# Designing a minibinder against a Fic/DOC family protein

The target is a Fic/DOC family protein, or possibly one domain of it, from an unclassified Methanothrix. Its binding site is mostly helical, with a few loops, and mixes nonpolar side chains with charged ones, many of them arginines.

Target sequence: MEKLTEEKVTQIHDFLIAEMGGNPGIRDRATLYFLVEAINHEKDLFRKAAYALFLADRHPFWDGQKRTAFALADFILRENSYRFNRDDRTEIMRVIIRIAEYRCPEGEVIDAIAEWIKKKALMLE

Starting binder, 65 residues: MSEPDRDDEMIRAVRRRVLARRAAGVPPSELTREEREIAALYVMLEAQNGGLNEEAAILHAYLRQ

Predicted structure:
Amino acid sequence: MEKLTEEKVTQIHDFLIAEMGGNPGIRDRATLYFLVEAINHEKDLFRKAAYALFLADRHPFWDGQKRTAFALADFILRENSYRFNRDDRTEIMRVIIRIAEYRCPEGEVIDAIAEWIKKKALMLE
Amino acid sequence: MSEPDRDDEMIRAVRRRVLARRAAGVPPSELTREEREIAALYVMLEAQNGGLNEEAAILHAYLRQ
Repeated sequence: MEKLTEEKVTQIHDFLIAEMGGNPGIRDRATLYFLVEAINHEKDLFRKAAYALFLADRHPFWDGQKRTAFALADFILRENSYRFNRDDRTEIMRVIIRIAEYRCPEGEVIDAIAEWIKKKALMLE
Repeated sequence: MSEPDRDDEMIRAVRRRVLARRAAGVPPSELTREEREIAALYVMLEAQNGGLNEEAAILHAYLRQ
């Protein structure tokens, strides 16, 4: 996968705001920068996608955190020949809501998210 | 740790509330952040399921206004 940019993440966000509403704009550019850097430095695919979902917790935008987190994680997986299993859509929604609203009570957040993605992702043919 | 059944009930309740607001003619700009985000995420995940079901299509059209 080529290096992710703040511009790409912002493009994904802006598209989703245009399609489904919400207040546009970056709330915290430093947070957005560090999230993109974390994703780019991570070597493990499922940890990359986990950092993408972690966007929902970090709130770099004014609105659209959950939508952007899912779309970015999905983009990363598909660029690497994986996808979420659509049979798991209810569970995926629950997990993203928990990331955005609850701290993971069970330990390392990124490790927990990555292990969950690894169990649920399907390899594309 | 939250129970999965409670989360599912919350998601359904928000979707039902958003549909009720639509039926009442409430502009989508008046939805709360939570209402918009949950409805929007539902639409996105249902689109991956090989096409939108009727409820998801109604929600998408409403949110786009």

All structures and outcomes here are computed, and none has been tested in the laboratory. Each variant carries one or more replacements in the binder and is compared with the baseline, the best design up to that point.

## 1. Position 4

What is the net effect of Pro4Asp on predicted binding? A gain. In the binder's first helix, proline only rests against the target's Arg94. Aspartate keeps that contact and forms salt bridges with Arg94 and Arg98, so the benefit probably comes from pairing opposite charges. Asp4 joins the baseline.

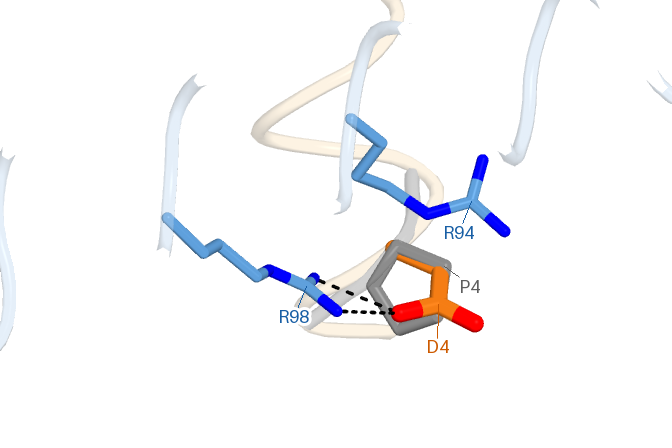
Pro4Asp beside the target's Arg94 and Arg98, with the old side chain gray, the new one orange and target residues blue. These views use one predicted model apiece and draw its polar contacts as dashes; the description keeps to bonds found in a majority of the models.

## 2. Position 38

Does Ile38Leu damage predicted binding? It doesn't; binding is about the same. This second-helix residue stays against the target's Ile97 while trading Met93 for Lys66. Either nonpolar shape seems to fit, and the baseline keeps isoleucine.

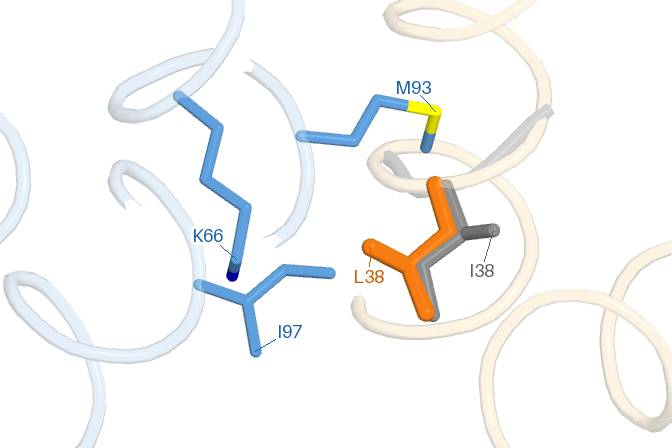
Ile38Leu with the target's Lys66, Met93 and Ile97.

## 3. Position 48

Is modelled binding worse or better with Gln48Leu? Better. Glutamine, in the loop after the second helix, hydrogen-bonds to the target's Asp74. Leucine gives that up and packs against Phe70, Phe84 and Arg86, suggesting that this spot rewards nonpolar surface. The binder's Glu46 and Asn49 also gain polar contacts with the target's Arg86 and Arg78, respectively. Leu48 is carried forward.

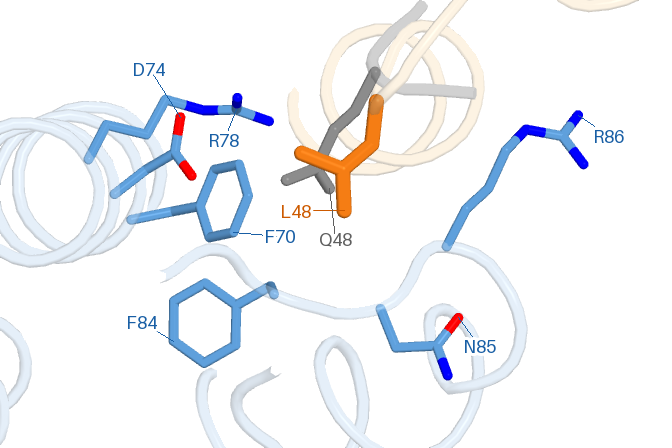
Gln48Leu among the target's Phe70, Asp74, Phe84 and Arg86.

## 4. Position 33

What does Arg33Lys do to computed binding overall? Very little. Arginine, in the second helix, lies against the target's Asp63. Lysine forms a salt bridge there and hydrogen-bonds to the backbone of Trp62. Either positive side chain appears to serve, and Arg33 stays.

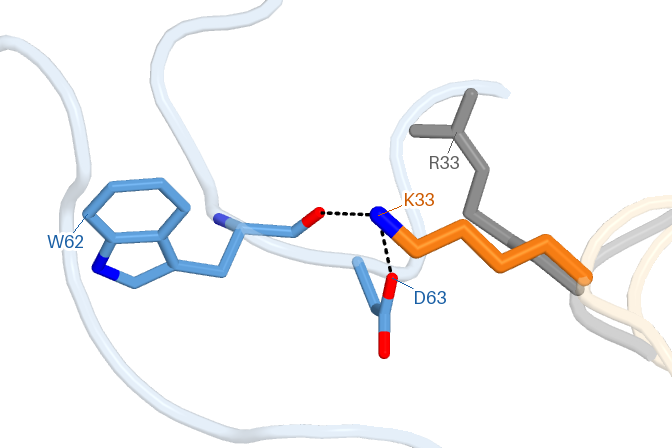
Arg33Lys near the target's Trp62 and Asp63.

## 5. Positions 48 and 63

Does Leu48Met + Leu63Tyr harm predicted binding? It does; binding suffers. Methionine keeps leucine's partners and adds a backbone hydrogen bond to the target's Arg86, while tyrosine, in the third helix, still touches the target's Met20. Elsewhere, the binder's Glu37 loses its hold on the target's Gly64 and Lys66. That may explain the decline, but neither replacement can be singled out. Both are dropped.

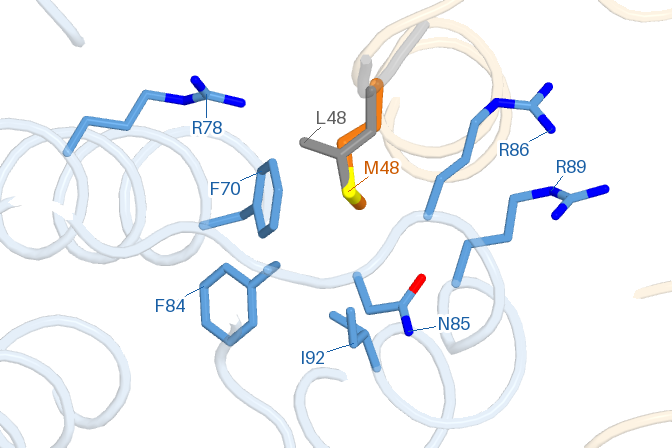
Leu48Met, one of the pair, with the target's Phe70, Phe84 and Arg86.

## 6. Position 37

Is binding expected to be worse or better with Glu37Tyr? Far worse. From the second helix, glutamate hydrogen-bonds to the backbone of the target's Gly64 and Lys66 and forms a salt bridge with Arg67. With tyrosine, no reliable bound arrangement emerges. A bulky, neutral ring presumably cannot stand in for the carboxylate, and Glu37 remains.

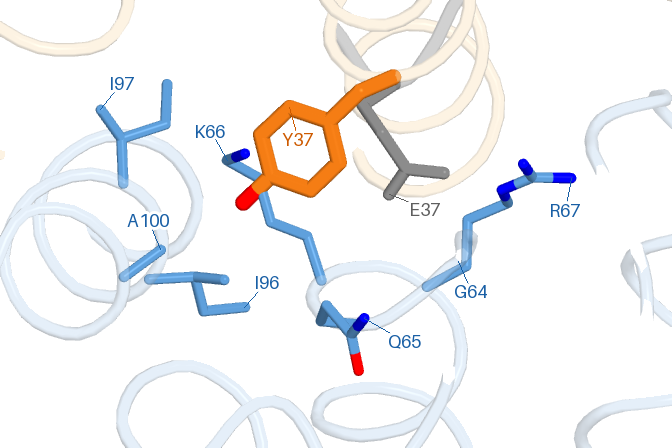
Glu37Tyr laid onto the earlier design's pose, near the target's Gly64, Lys66 and Arg67.

## 7. Position 37

What is the net effect of Glu37Phe on modelled binding? A large loss. Phenylalanine leans on the target's Lys66 and Ile97, but glutamate's hydrogen bonds and salt bridge are gone. Both aromatic replacements fare badly, suggesting that extra packing cannot repay those polar contacts. The baseline stands.

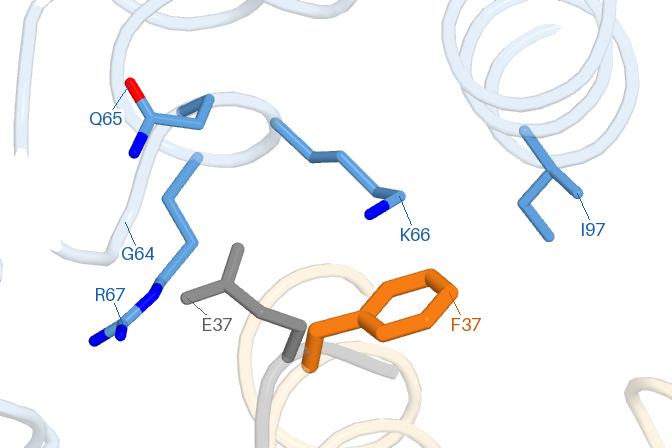
Glu37Phe with the target's Gly64, Lys66, Arg67 and Ile97.

## 8. Position 46

Does Glu46Gln weaken predicted binding? It doesn't; binding holds roughly steady. At the end of the second helix, glutamate pairs with the target's Arg86 and Arg89. Glutamine loses those salt bridges and a backbone hydrogen bond to Arg86, yet still packs against Arg89 and hydrogen-bonds to it. The charge seems dispensable here, though the baseline retains it.

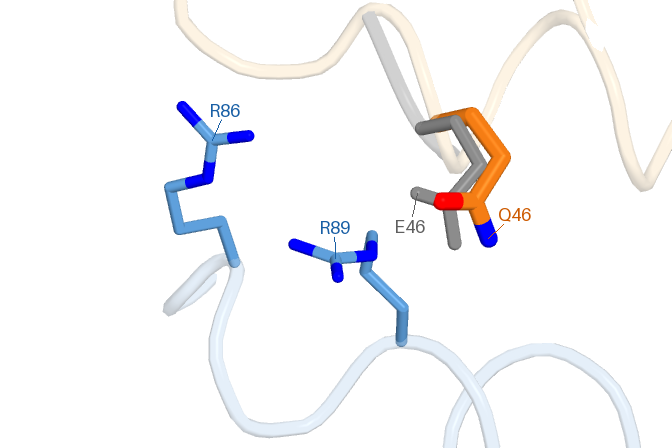
Glu46Gln beside the target's Arg86 and Arg89.

## 9. Position 8

Is computed binding worse or better with Asp8His? Much worse. This first-helix aspartate forms a salt bridge with the target's Arg94, whereas histidine only grazes Thr90 and Arg94. The binder's Glu3 and Asp7 also lose their bridges to the target's Arg103. Asp8 may help position the whole acidic stretch, and it stays.

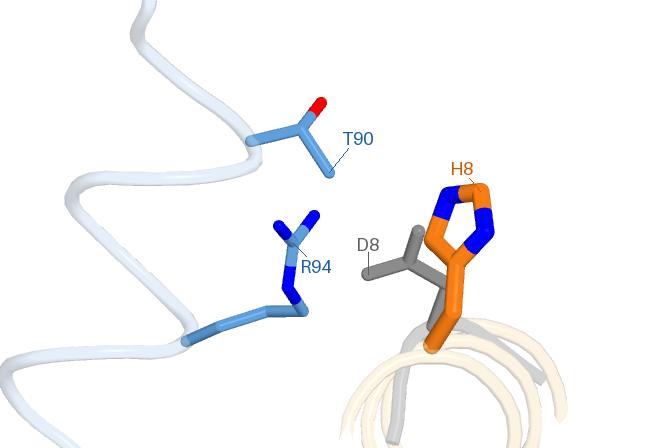
Asp8His near the target's Thr90 and Arg94.

## 10. Position 49

How does Asn49Glu change predicted binding on balance? Hardly at all. The loop asparagine hydrogen-bonds to the target's Arg78 and touches Arg83. Glutamate instead rests on Arg86 without forming a salt bridge, so nearby arginines evidently do not guarantee that an acid helps. Asn49 is kept.

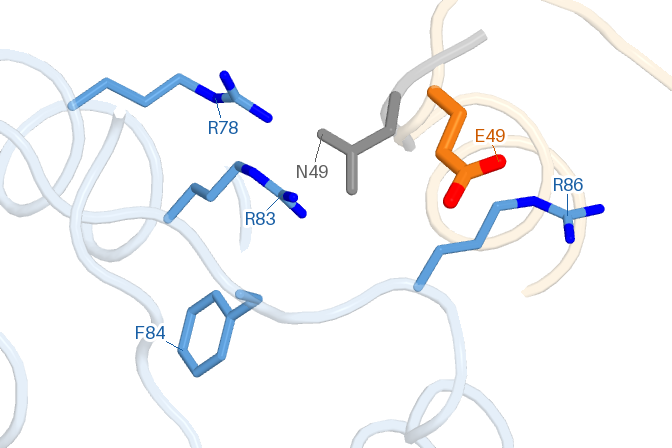
Asn49Glu among the target's Arg78, Arg83 and Arg86.

## 11. Position 4

Does Asp4Leu damage modelled binding? It does. Leucine still touches the target's Arg94 but cannot form aspartate's salt bridges with Arg94 and Arg98. Aspartate has now outperformed both proline and leucine, which points to charge as the useful feature. It remains in the baseline.

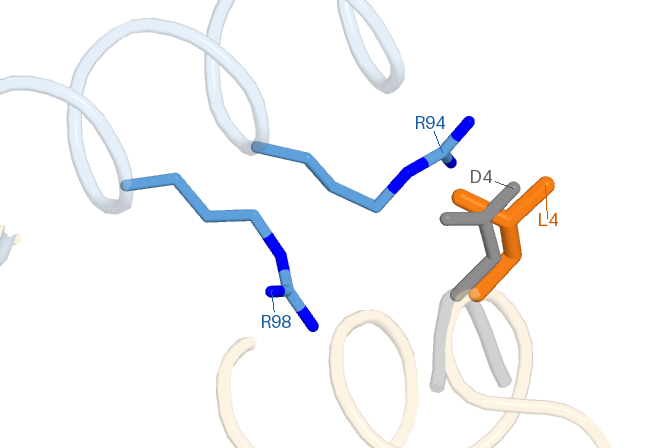
Asp4Leu beside the target's Arg94 and Arg98.

## 12. Positions 37 and 45

Is predicted binding worse or better with Glu37Tyr + Leu45His? Far worse. In the baseline, Glu37 makes its polar contacts and Leu45, also in the second helix, packs against the target's Phe70, Ile92 and Met93. The variant finds no convincing placement on the target. Glu37Tyr does that alone, so histidine's own effect is unknown. Neither is adopted.

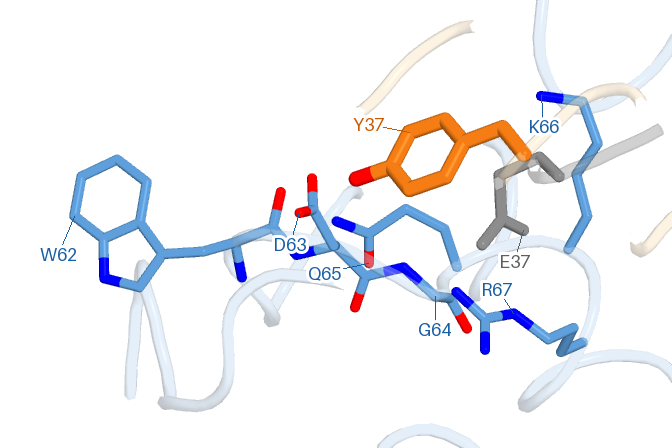
Glu37Tyr, one of the pair, laid onto the earlier design's pose near the target's Gly64, Lys66 and Arg67.

## 13. Positions 11 and 45

What is the net effect of Ile11Val + Leu45Gln on computed binding? A loss. In the first helix, the smaller valine keeps the target's Met93 but no longer reaches Ile97. Glutamine retains Phe70 and hydrogen-bonds to the backbone of Arg89, but leaves Ile92 and Met93. Thinner nonpolar packing is a plausible cause, although the two effects cannot be separated. The baseline is unchanged.

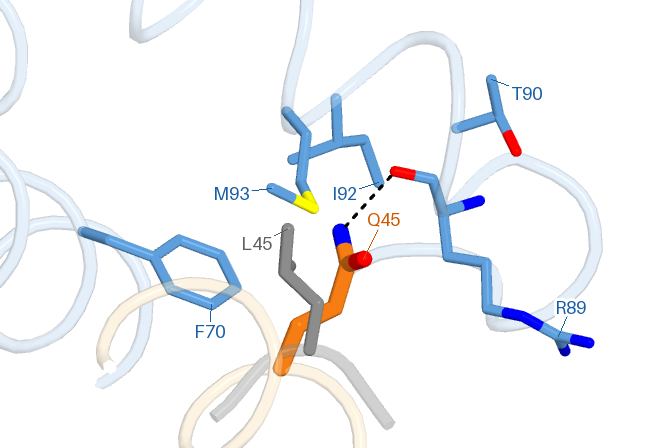
Leu45Gln, one of the pair, with the target's Phe70, Arg89, Ile92 and Met93.

## 14. Position 63

Does Leu63Trp hurt predicted binding? It does. Like leucine, tryptophan packs against the target's Met20, and it adds a hydrogen bond to that residue's backbone. However, the binder's Arg36 loses its own bond to that backbone, and Glu37 slips from the target's Gly64 and Lys66. A large ring may disturb the neighboring contacts, which would also fit the earlier Tyr63 variant. Leu63 stays.

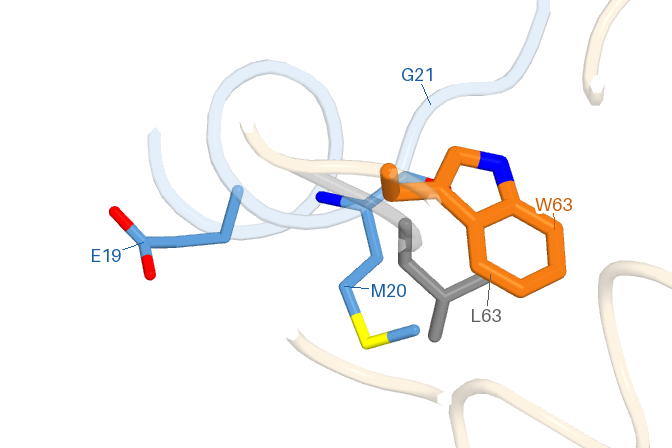
Leu63Trp near the target's Glu19, Met20 and Gly21.

## 15. Positions 21 and 43

Is modelled binding worse or better with Arg21Lys + Val43Ile? Better. Position 21, in the first helix, makes no lasting contact with the target as either residue. In the second helix, valine only brushes the target's Met20, while the larger isoleucine packs against it. That closer fit is a likely explanation, but neither replacement is tested alone. Both enter the baseline.

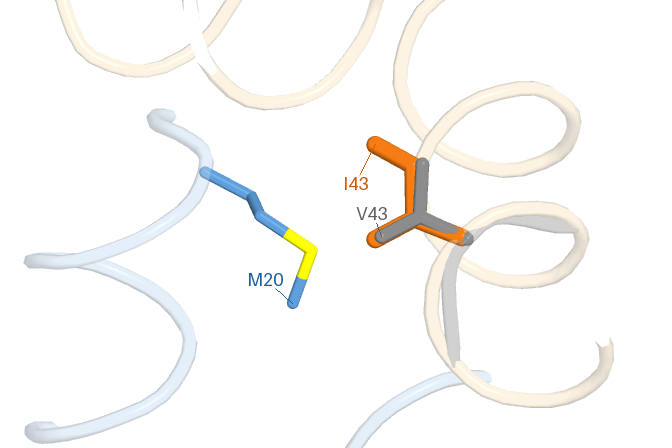
Val43Ile, one of the pair, beside the target's Met20.

## 16. Positions 11 and 36

What does Ile11Met + Arg36Tyr do to predicted binding overall? It causes a large loss. Methionine keeps isoleucine's contacts with the target's Met93, Arg94 and Ile97. Tyrosine, in the second helix, preserves arginine's hydrogen bond to the backbone of the target's Met20. Some contacts fade elsewhere, including the binder's Leu41 against the target's Phe70, but they do not clearly explain so steep a drop. The pair is discarded.

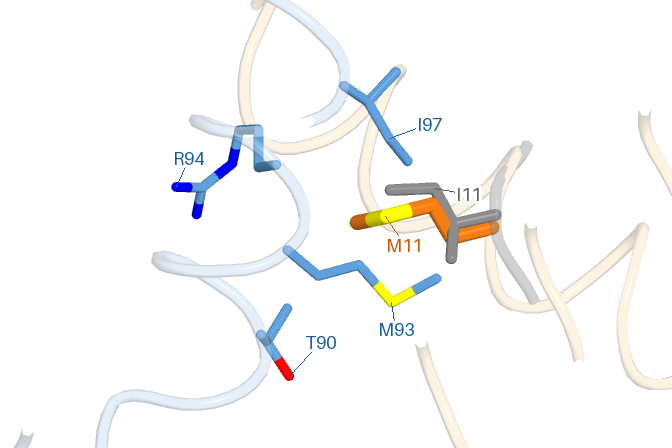
Ile11Met, one of the pair, with the target's Met93, Arg94 and Ile97.

## 17. Positions 33 and 42

Does Arg33Asn + Tyr42Ile damage computed binding? It does; binding declines. Short, neutral asparagine gives up arginine's salt bridge with the target's Asp63. Isoleucine, in the second helix, sits more firmly on the target's Met93 than tyrosine does. Since lysine is tolerated at position 33, the missing charge is a reasonable suspect, though it is not isolated. Neither replacement is kept.

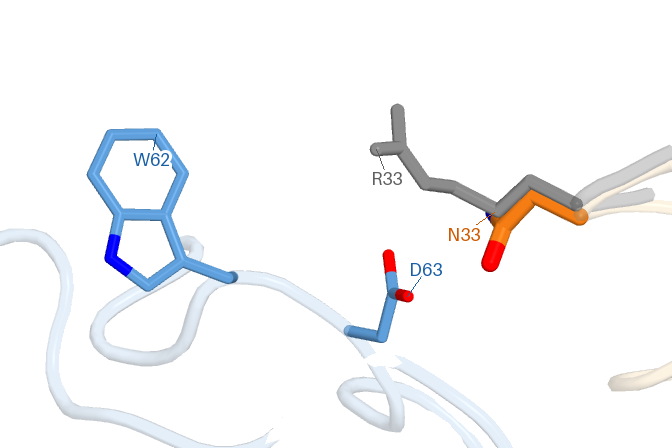
Arg33Asn, one of the pair, near the target's Trp62 and Asp63.

## 18. Position 52

Is binding expected to be worse or better with Leu52Tyr? Neither; it is essentially unchanged. Both side chains at this loop position make only glancing contact with the target's Arg86, so the position probably contributes little. Leu52 remains.

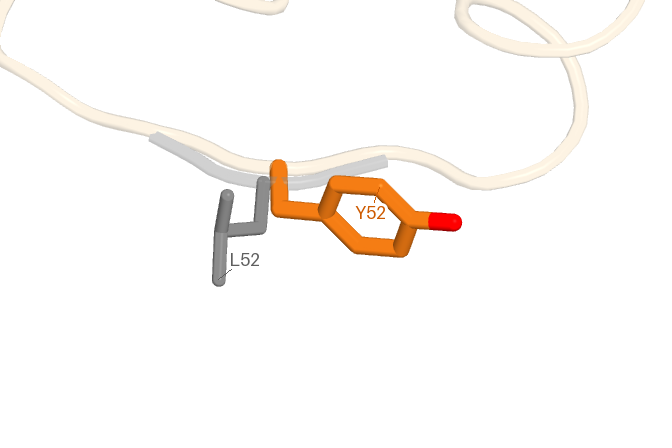
Leu52Tyr, with no target residue close enough to be drawn.

## What this target wants from a binder

The best design comes from variant 15 and differs from the start by Pro4Asp + Arg21Lys + Val43Ile + Gln48Leu. It is predicted to bind far better than the starting binder, with a confidently modelled interface.

Final binder: MSEDDRDDEMIRAVRRRVLAKRAAGVPPSELTREEREIAALYIMLEALNGGLNEEAAILHAYLRQ

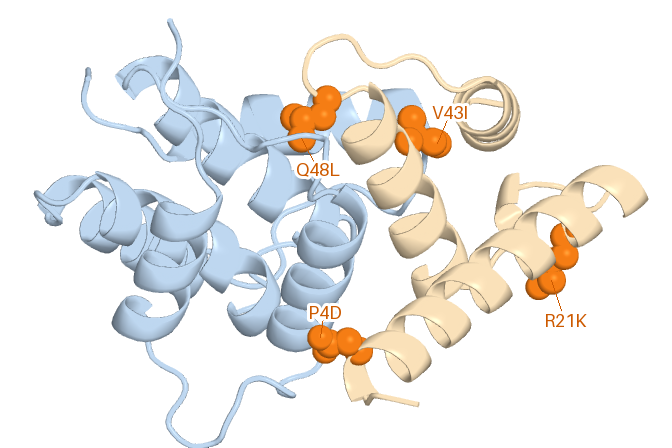
The final complex, with the target pale blue, the binder pale orange and the side chains that differ from the start as orange spheres.

The predictions favor glutamate at binder position 37, where it meets the target's Arg67 and the backbone of Gly64 and Lys66. They also favor aspartates at binder positions 4 and 8, facing the target's Arg94 and, for Asp4, Arg98. Either arginine or lysine suits position 33, opposite the target's Asp63.

Alongside these charges, the predictions favor medium-sized nonpolar side chains: Leu48 against the target's Phe70 and Phe84, and Leu63 against its Met20. The evidence for the binder's Ile43 on Met20, Ile11 on Met93 and Ile97, and Leu45 on Phe70, Ile92 and Met93 comes only from paired replacements. The binder's Leu41 and Met44 also pack extensively but are never varied. Positions 38, 46, 49 and 52 tolerate the alternatives tried.

The predictions argue against aromatic rings at position 37, tryptophan at 63, and removing the acid at 4 or 8. Several variants predicted to bind worse also loosen Glu37's backbone hydrogen bonds from a distance, so those bonds are worth checking after any replacement.